Mutating an antibody Fv against a GIY-YIG domain-containing protein

The target, a GIY-YIG domain-containing protein from Deinococci, or possibly one domain of it: MPLLARWRPLRTLPARRGREALPGVYELADEGKRLIYIGQSTRDAPNRIRQHLESSKCMKEHIRFWRYTYSRIPKAEEASEIEKYRYKHGDLPRFNRIKPTRRDGQSRYLERTTEQ

The starting antibody Fv, with its heavy-chain and light-chain variable domains: VH: QVQLLESGGKLVKPGGSLRLSCAASGFTFSDDNMIWIRQAPGKGLEWISYILSGTDYTIYADSLMGRFTISRDNAKNSLYLQMNSLRTEDTAVYYCARDGFFRLDPGILVYLADHWGQGTLVTVSS VL: DIVMTQSPLSLPVTPGEPASISCRSSQSHLDDDEVHLLEWYLQKPGQSPQLLIYLTSYRLSGVPDRFSGSGSGTDFTLKISRVEAEDAGVYYCMQPSGDSLTFGGGTKVEIK

Predicted starting complex, target first:
Amino acid sequence: MPLLARWRPLRTLPARRGREALPGVYELADEGKRLIYIGQSTRDAPNRIRQHLESSKCMKEHIRFWRYTYSRIPKAEEASEIEKYRYKHGDLPRFNRIKPTRRDGQSRYLERTTEQ
Amino acid sequence: QVQLLESGGKLVKPGGSLRLSCAASGFTFSDDNMIWIRQAPGKGLEWISYILSGTDYTIYADSLMGRFTISRDNAKNSLYLQMNSLRTEDTAVYYCARDGFFRLDPGILVYLADHWGQGTLVTVSS
Amino acid sequence: DIVMTQSPLSLPVTPGEPASISCRSSQSHLDDDEVHLLEWYLQKPGQSPQLLIYLTSYRLSGVPDRFSGSGSGTDFTLKISRVEAEDAGVYYCMQPSGDSLTFGGGTKVEIK
């Protein structure tokens, strides 16, 4: 459960392939420590966060804090955490509201359409 | 002391159904993920299913093809496996295990299958 | 699907001698950043499995330091530096993968 991990500032992201280069479920928060994204990595979760900072066009401007928990089943744990968030808040986290379109880190990050 | 005790294994005919139970004690059952693993006679270990704490989100080995259902009752500290459309290849000892919480040095939290029950034998035969 | 292949299938060992058990994953197409999540379990005769090693090389609390795990990519090894009688049993490797767990076929260690 990521709830046991404290929010860590971005400057604390470890180097790639270090001791914290583990698969897991991670959460990203804005300056107010509001959760804005839930993600997973089957490989190096801190590095996956670094990739968002390097390649996302919108979300990177809002990311200020991160946390993660090692998981042997990160895909299932991510799905579970997203369901829990939706049950509690009535919608997905702000930057989880887009469908994944690419696997190469060119994912688009969009809020729900303004037509509603 | 952490204890897990499976029950409900017995002889069942092909096509039948059976429900296994796993009684937990000595820890806060609702905080931990739970796992079913089986072992056919003379063969190795095979993962069956996982149920996550909190949401009760479930995952299954593809080989089950929707025949088995994992569930839990946190008020009774119990884990269940409902098995339907049983086949002779489902003959096995069925184990439950918990995903215990551990702290890695330097403070990374991990989940590991640190306690297993003793198993219950299911025999599917005509 | 991932297949975990262990060798040897059976390993007779004289007490006090070293033992080495191999585990190979079929999932070689995973990228270069693959984290080594391999776990090792021991099932002693008539008992339930018990976890020994996680994350390829970390010993669970209480596991003797004569057990060591290593490996990377698709090739992993469990070594016992000086085998004792209580080490007899079947050793299983296991690799978690996203949303599934896959066990190897087992290596039976027999003490002579």

The site on the target takes in a strand at Y68 to Y70, a loop bearing R72 and I73, and a helix running from P74 to K84. Nearby loops contribute L4, R17, E20, L22 and P23. At the start, heavy-chain CDR-H2 lies along the helix, CDR-H3 reaches the strand and loops, and both chains touch target R72. Residues are numbered sequentially along each chain, so the numbers may differ from standard antibody numbering.

Every structure and binding outcome here is a computer prediction, with nothing measured. Each step is compared with the working design, the best one so far.

1. Should we expect heavy-chain D99Y with light-chain L37W to boost binding? Prediction: no, expect a decline. In the starting design, heavy-chain D99 forms a salt bridge with target R72, and light-chain L37 rests against target P23 and Y70. The variant cannot be placed reliably, so its contacts are unknown. Tyrosine gives up the negative charge and tryptophan may crowd its neighbours, and either could be responsible. The starting design stays.

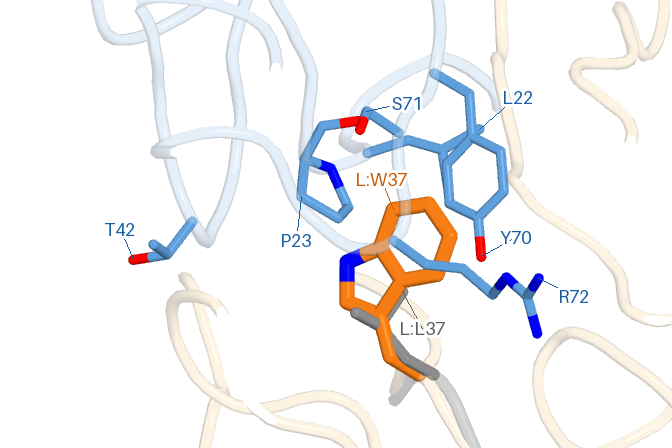
Light-chain L37W is overlaid on the earlier pose near target P23, Y70 and R72, with the old side chain gray, the new one orange and target residues blue. Dashes in these pictures mark polar contacts in a single prediction; a bond that most other predictions lack is treated as absent in the text.

2. Does light-chain P96G/L101G strengthen the modelled hold on the target? Prediction: no, binding gets weaker. These CDR-L3 residues sit by the target's loop, P96 against R72 and L101 just grazing I73. With two glycines, no dependable pose emerges. Glycine removes packing surface and frees the backbone, which plausibly loosens CDR-L3. Neither mutation is kept.

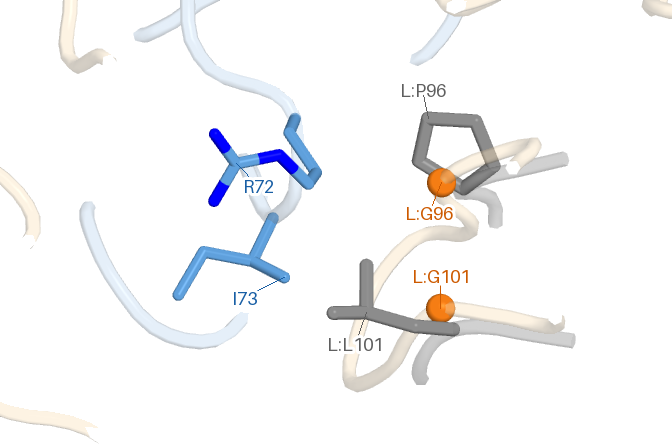
Light-chain P96G/L101G is shown with target R72 and I73.

3. What would you expect from heavy-chain G107Y/A113I? Prediction: expect much stronger binding. Both positions lie in CDR-H3, where G107 has no stable contact and A113 only brushes target R72. Now Y107 lies against target R8, and I113 presses on R72. Heavy-chain L52 and light-chain D99 also gain packing on target I73, as heavy-chain T55 does on target S80. Arginine offers a flat charged head and a nonpolar stem, so larger side chains may be filling space beside both arginines. The credit cannot be divided, and both mutations enter the working design.

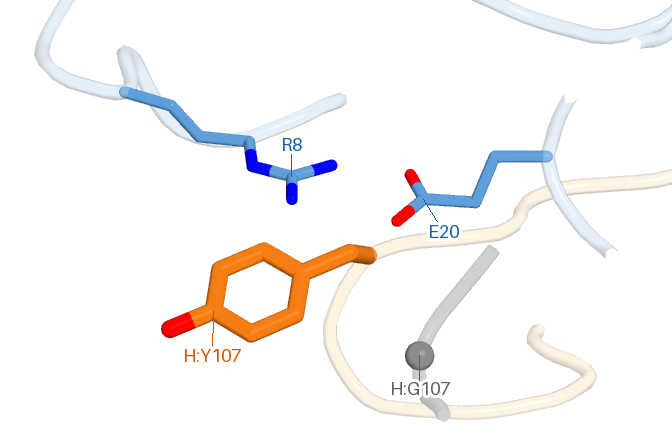
Heavy-chain G107Y is shown with target R8 and E20.

4. Is heavy-chain D99E/Y107E likely to hurt the interaction? Prediction: yes, it likely does. E107 keeps the packing on target R8 and adds a salt bridge to it, while E99 preserves the bridge to target R72. However, the longer E99 brings its negative charge close to target E77, and heavy-chain Y50 loses its hydrogen bond to R72. Those costs may outweigh the new charge pair. The working design is unchanged.

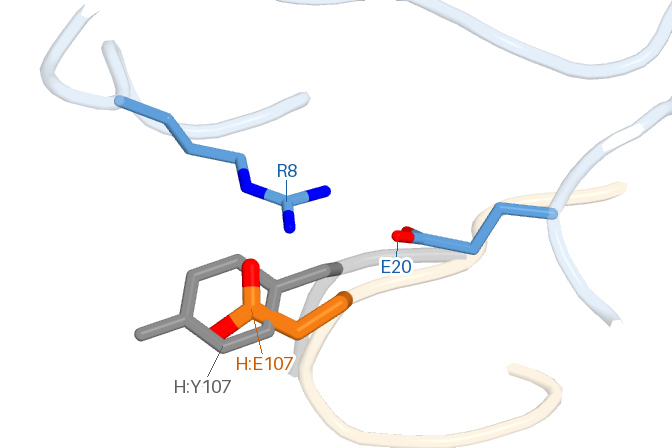
Heavy-chain Y107E is shown with target R8 and E20.

5. Should we expect a boost from heavy-chain L112D with light-chain D99M? Prediction: no, expect a steep decline. Light-chain D99 nestles against target I73 and K75 and hydrogen-bonds to the backbone of K75 and A76. An aspartate suits the exposed backbone NH groups at the start of a helix, and methionine is a poor substitute. Heavy-chain L112 hardly meets target R72, but a charge there might disturb CDR-H3. The model finds no trustworthy pose to test these ideas, and both mutations are dropped.

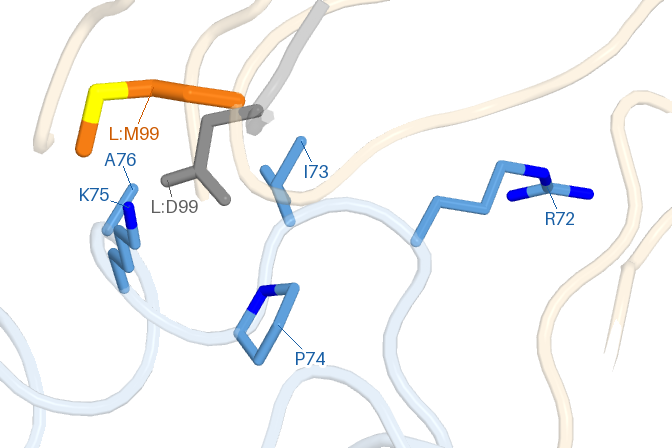
Light-chain D99M is overlaid on the earlier pose beside target I73, K75 and A76.

6. Does heavy-chain Y111F with light-chain L55S tighten the predicted grip? Prediction: no, binding gets much weaker. Heavy-chain Y111 sits against target T69 and makes a backbone hydrogen bond to R72, while light-chain L55 covers target L22 and Y70. The variant has no convincing placement. Serine would leave that hydrophobic patch poorly covered, and phenylalanine removes a hydroxyl, so either loss may matter. Both original residues stay.

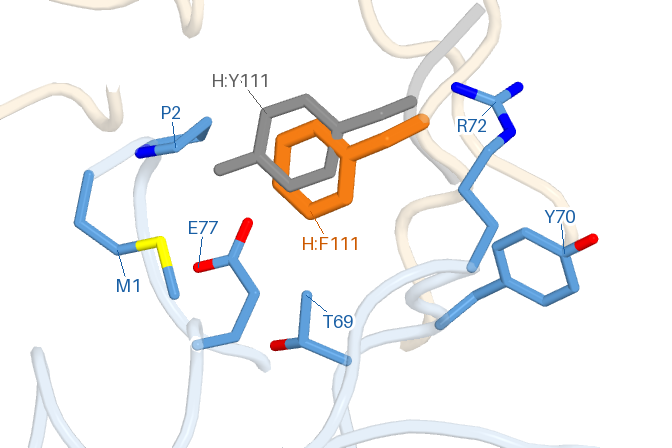
Heavy-chain Y111F is shown with target T69, Y70, R72 and E77.

7. What would you expect if we apply heavy-chain L109V and light-chain D32E? Prediction: expect roughly unchanged binding. Like the leucine, heavy-chain V109 contacts target L4 and A5 and pairs backbone to backbone with Y70, and it also reaches T69. Light-chain D32 only skims target R17, whereas E32 gains packing, a backbone hydrogen bond and a salt bridge there. The contacts do not explain why these additions bring no gain. The pair is not carried forward.

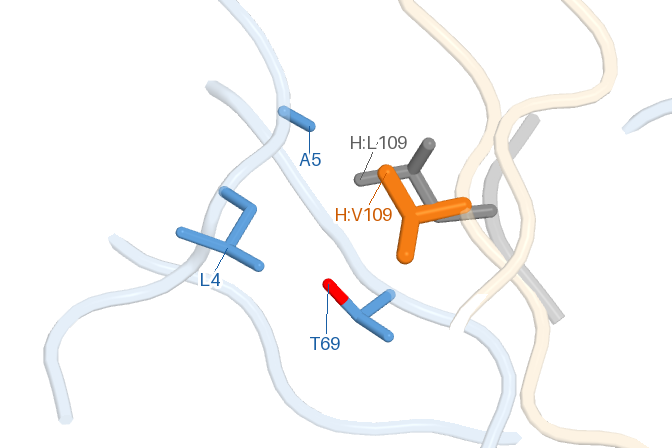
Heavy-chain L109V is shown with target L4, A5 and T69.

8. Is heavy-chain T55V with light-chain L37V likely to harm binding? Prediction: no, it should help. Heavy-chain T55 hydrogen-bonds to target S80 and lies against S80, E83 and K84. Valine, similar in shape but nonpolar, keeps only the packing on E83 and K84. Light-chain V37 holds target Y70 but lets go of P23. Meanwhile, heavy-chain S53 gains a backbone hydrogen bond to target K84, and heavy-chain F101 and L109 reach target T69. The benefit may come from this resettling, since the mutated residues themselves lose contacts. Both mutations join the working design.

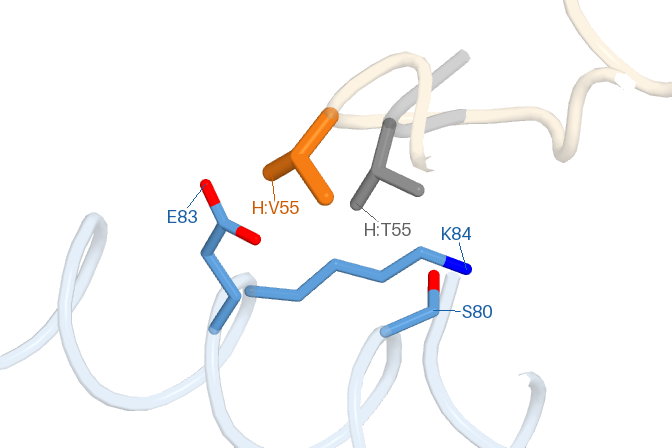
Heavy-chain T55V is shown with target S80, E83 and K84.

9. Should we expect heavy-chain V55L/D99A to improve binding? Prediction: no, a decline is likely. L55 meets target E83 and K84 as valine does, but A99 cannot form the salt bridge with target R72. Three other heavy-chain contacts disappear: Y50 with target R72, S53 with K84, and F101 with T69. The missing charge is the likelier cause, though leucine may contribute. We keep V55 and D99.

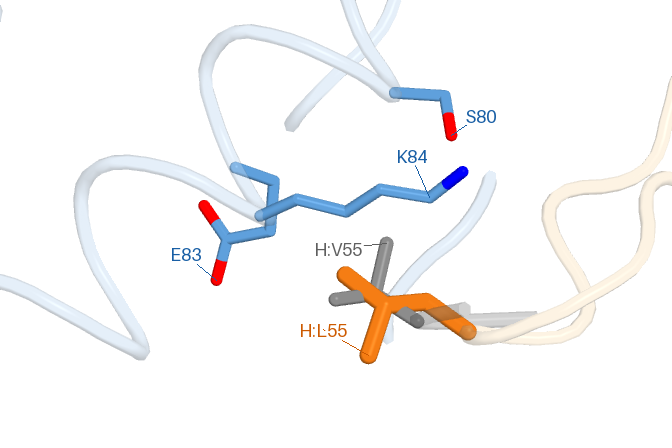
Heavy-chain V55L is shown with target S80, E83 and K84.

10. Does heavy-chain D99E with light-chain P96Q strengthen binding in the model? Prediction: no, it weakens sharply. Both original residues meet target R72, the aspartate by charge and the proline by packing, and the variant yields no reliable pose. In step 4, E99 still allows a pose with its salt bridge intact. That points to Q96, or to the combination, as the added disruption. Neither is adopted.

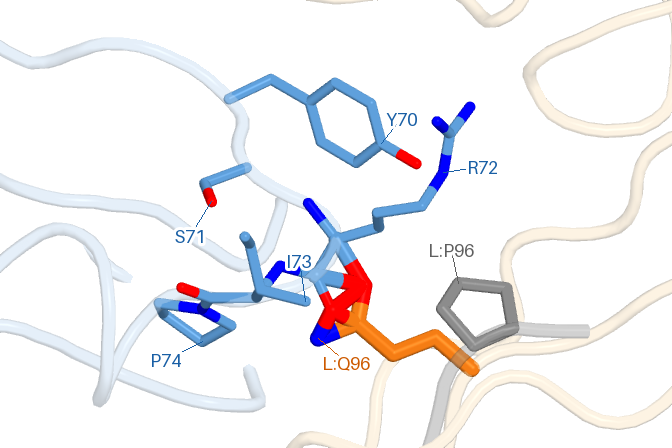
Light-chain P96Q is shown with target Y70, R72 and I73.

11. What should we expect from heavy-chain Y57T with light-chain L30D? Prediction: expect about the same binding. Heavy-chain Y57 spreads over target A76, A79 and S80, while the smaller threonine only grazes the helix. Light-chain L30 has no lasting contact, and D30 comes lightly against target K75. Heavy-chain V55 picks up target S80, but heavy-chain F101 loses target T69 and heavy-chain Y111 loses its packing on E77. The ring at heavy-chain 57 seems dispensable, unless D30 compensates. The working design stands.

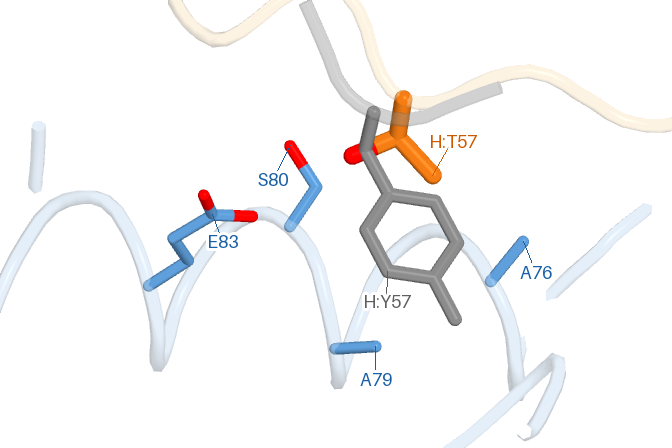
Heavy-chain Y57T is shown with target A76, A79, S80 and E83.

12. Is heavy-chain V55A with light-chain V35T likely to hurt the interaction? Prediction: yes, it probably does. The pose shifts, and heavy-chain A55 trades packing on target E83 and K84 for a backbone hydrogen bond to target T113. Light-chain T35 loses the valine's faint contacts around target P23. Heavy-chain D56, T58 and I59 find new partners, but heavy-chain Y50, S53 and Y57 lose contacts with target R72, K84 and A76, respectively. Alanine may be too small to seat CDR-H2 on the helix, although T35 could also play a part. Both are discarded.

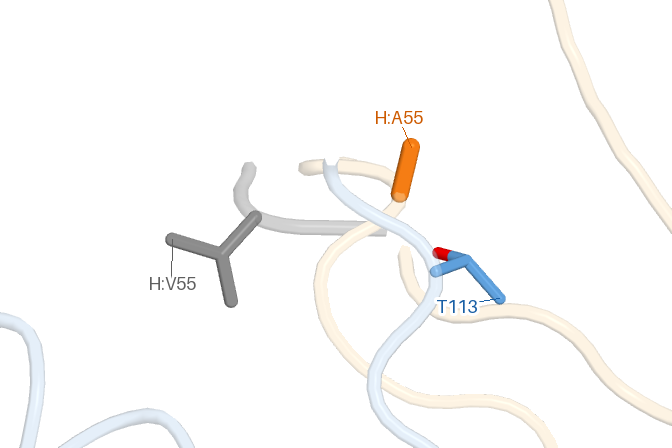
Heavy-chain V55A is shown with target T113.

13. Should we expect heavy-chain Y107V with light-chain Y58I to boost binding? Prediction: no, expect little change. Heavy-chain V107 leans on target E20 in place of R8, and light-chain I58 gives up a marginal contact with target R19. Gains at target L22, P23 and K75 accompany losses at I73, K84 and T69. Tyrosine on R8 therefore appears replaceable, which hints that heavy-chain I113 matters in step 3, without proving it. The working design keeps both tyrosines.

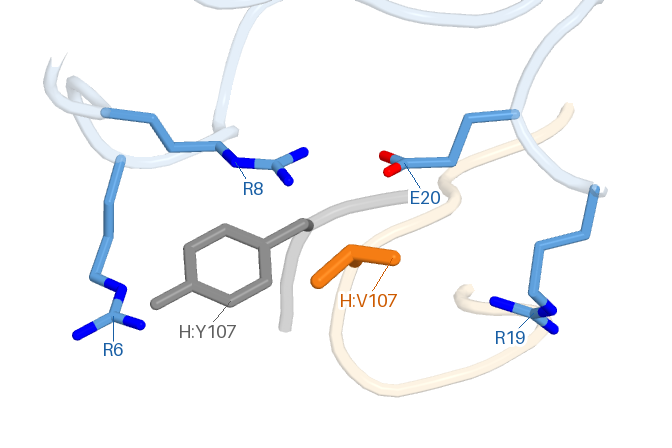
Heavy-chain Y107V is shown with target R8, R19 and E20.

14. Does heavy-chain N33H/I108L strengthen the computed hold on the target? Prediction: yes, it strengthens binding. In CDR-H1, N33 scarcely reaches target E77, whereas H33 forms a hydrogen bond with it. In CDR-H3, L108 gives up the isoleucine's packing on target E20 and only brushes R19 and L22, while heavy-chain L109 loses target L4. Histidine can donate a hydrogen bond to a carboxylate, making it the more plausible source of the gain, though it is never tested alone. Both mutations go into the working design.

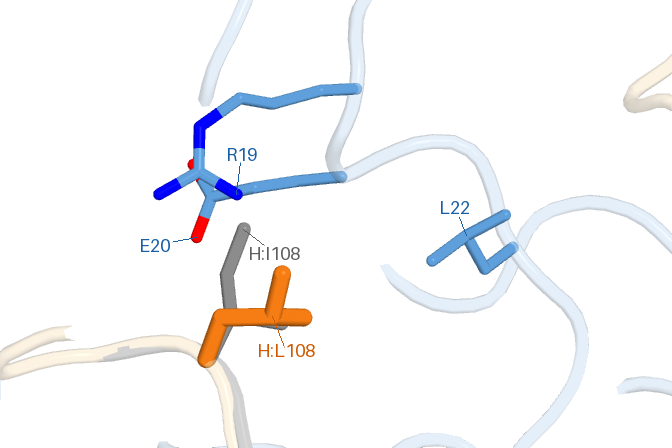
Heavy-chain I108L is shown with target R19, E20 and L22.

15. What would you expect from heavy-chain S53T/V55D? Prediction: expect weaker binding, most likely. T53 turns a slight contact into a backbone hydrogen bond with target K84. D55 hydrogen-bonds to target S80 and packs against S80 and K84, but leaves E83. Other contacts appear, including a salt bridge from light-chain D31 to target R43, while heavy-chain Y111 loses its hydrogen bond to target E77. That loss, or the cost of placing an acid near target E83, may outweigh the gains. The pair is set aside.

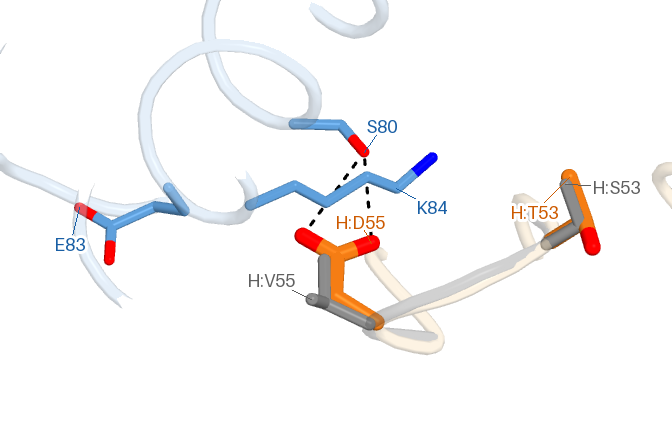
Heavy-chain S53T/V55D is shown with target S80, E83 and K84.

The best design is the one from step 14, carrying heavy-chain N33H/T55V/G107Y/I108L/A113I and light-chain L37V. It is predicted to bind far better than the start, and its interface is modelled with confidence.

Its sequence: VH: QVQLLESGGKLVKPGGSLRLSCAASGFTFSDDHMIWIRQAPGKGLEWISYILSGVDYTIYADSLMGRFTISRDNAKNSLYLQMNSLRTEDTAVYYCARDGFFRLDPYLLVYLIDHWGQGTLVTVSS VL: DIVMTQSPLSLPVTPGEPASISCRSSQSHLDDDEVHVLEWYLQKPGQSPQLLIYLTSYRLSGVPDRFSGSGSGTDFTLKISRVEAEDAGVYYCMQPSGDSLTFGGGTKVEIK

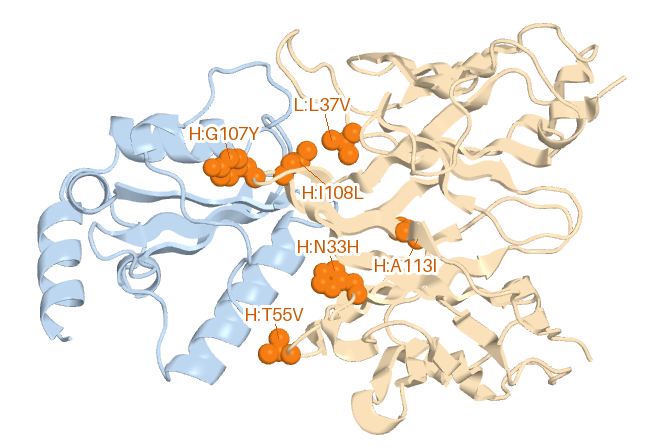
The whole final complex is shown with the target pale blue, the binder pale orange and the side chains that differ from the start as orange spheres.

What does this target want from a binder? Mutations always come in pairs here, so each single-position preference is an inference. Above all, the predictions favor enclosing target R72. Heavy-chain D99 and light-chain E39 supply negative charge, heavy-chain Y50 and Y111 supply hydrogen bonds, and heavy-chain I113 with light-chain P96 and L101 supplies nonpolar packing.

Along the target's helix, the predictions favor an aspartate at light-chain 99 for the backbone of K75 and A76, and hydrogen-bond donors at heavy-chain 33 and 111 for E77. At heavy-chain 55, they favor a compact, nonpolar valine against E83 and K84. Target L22, P23 and Y70 suit modest hydrophobic side chains such as light-chain V37 and L55, while heavy-chain 109 pairs with the strand as either leucine or valine. Heavy-chain 57 and 107 appear to allow some variety.

The predictions argue against replacing heavy-chain D99, even with glutamate, and against replacing light-chain P96, since every such variant fares worse. They also caution against stripping cover from target L22 and Y70 or putting acids near target E77 and E83. Added salt bridges to the outlying target residues R8, R17 and R43 come with no predicted gain in the pairs tried.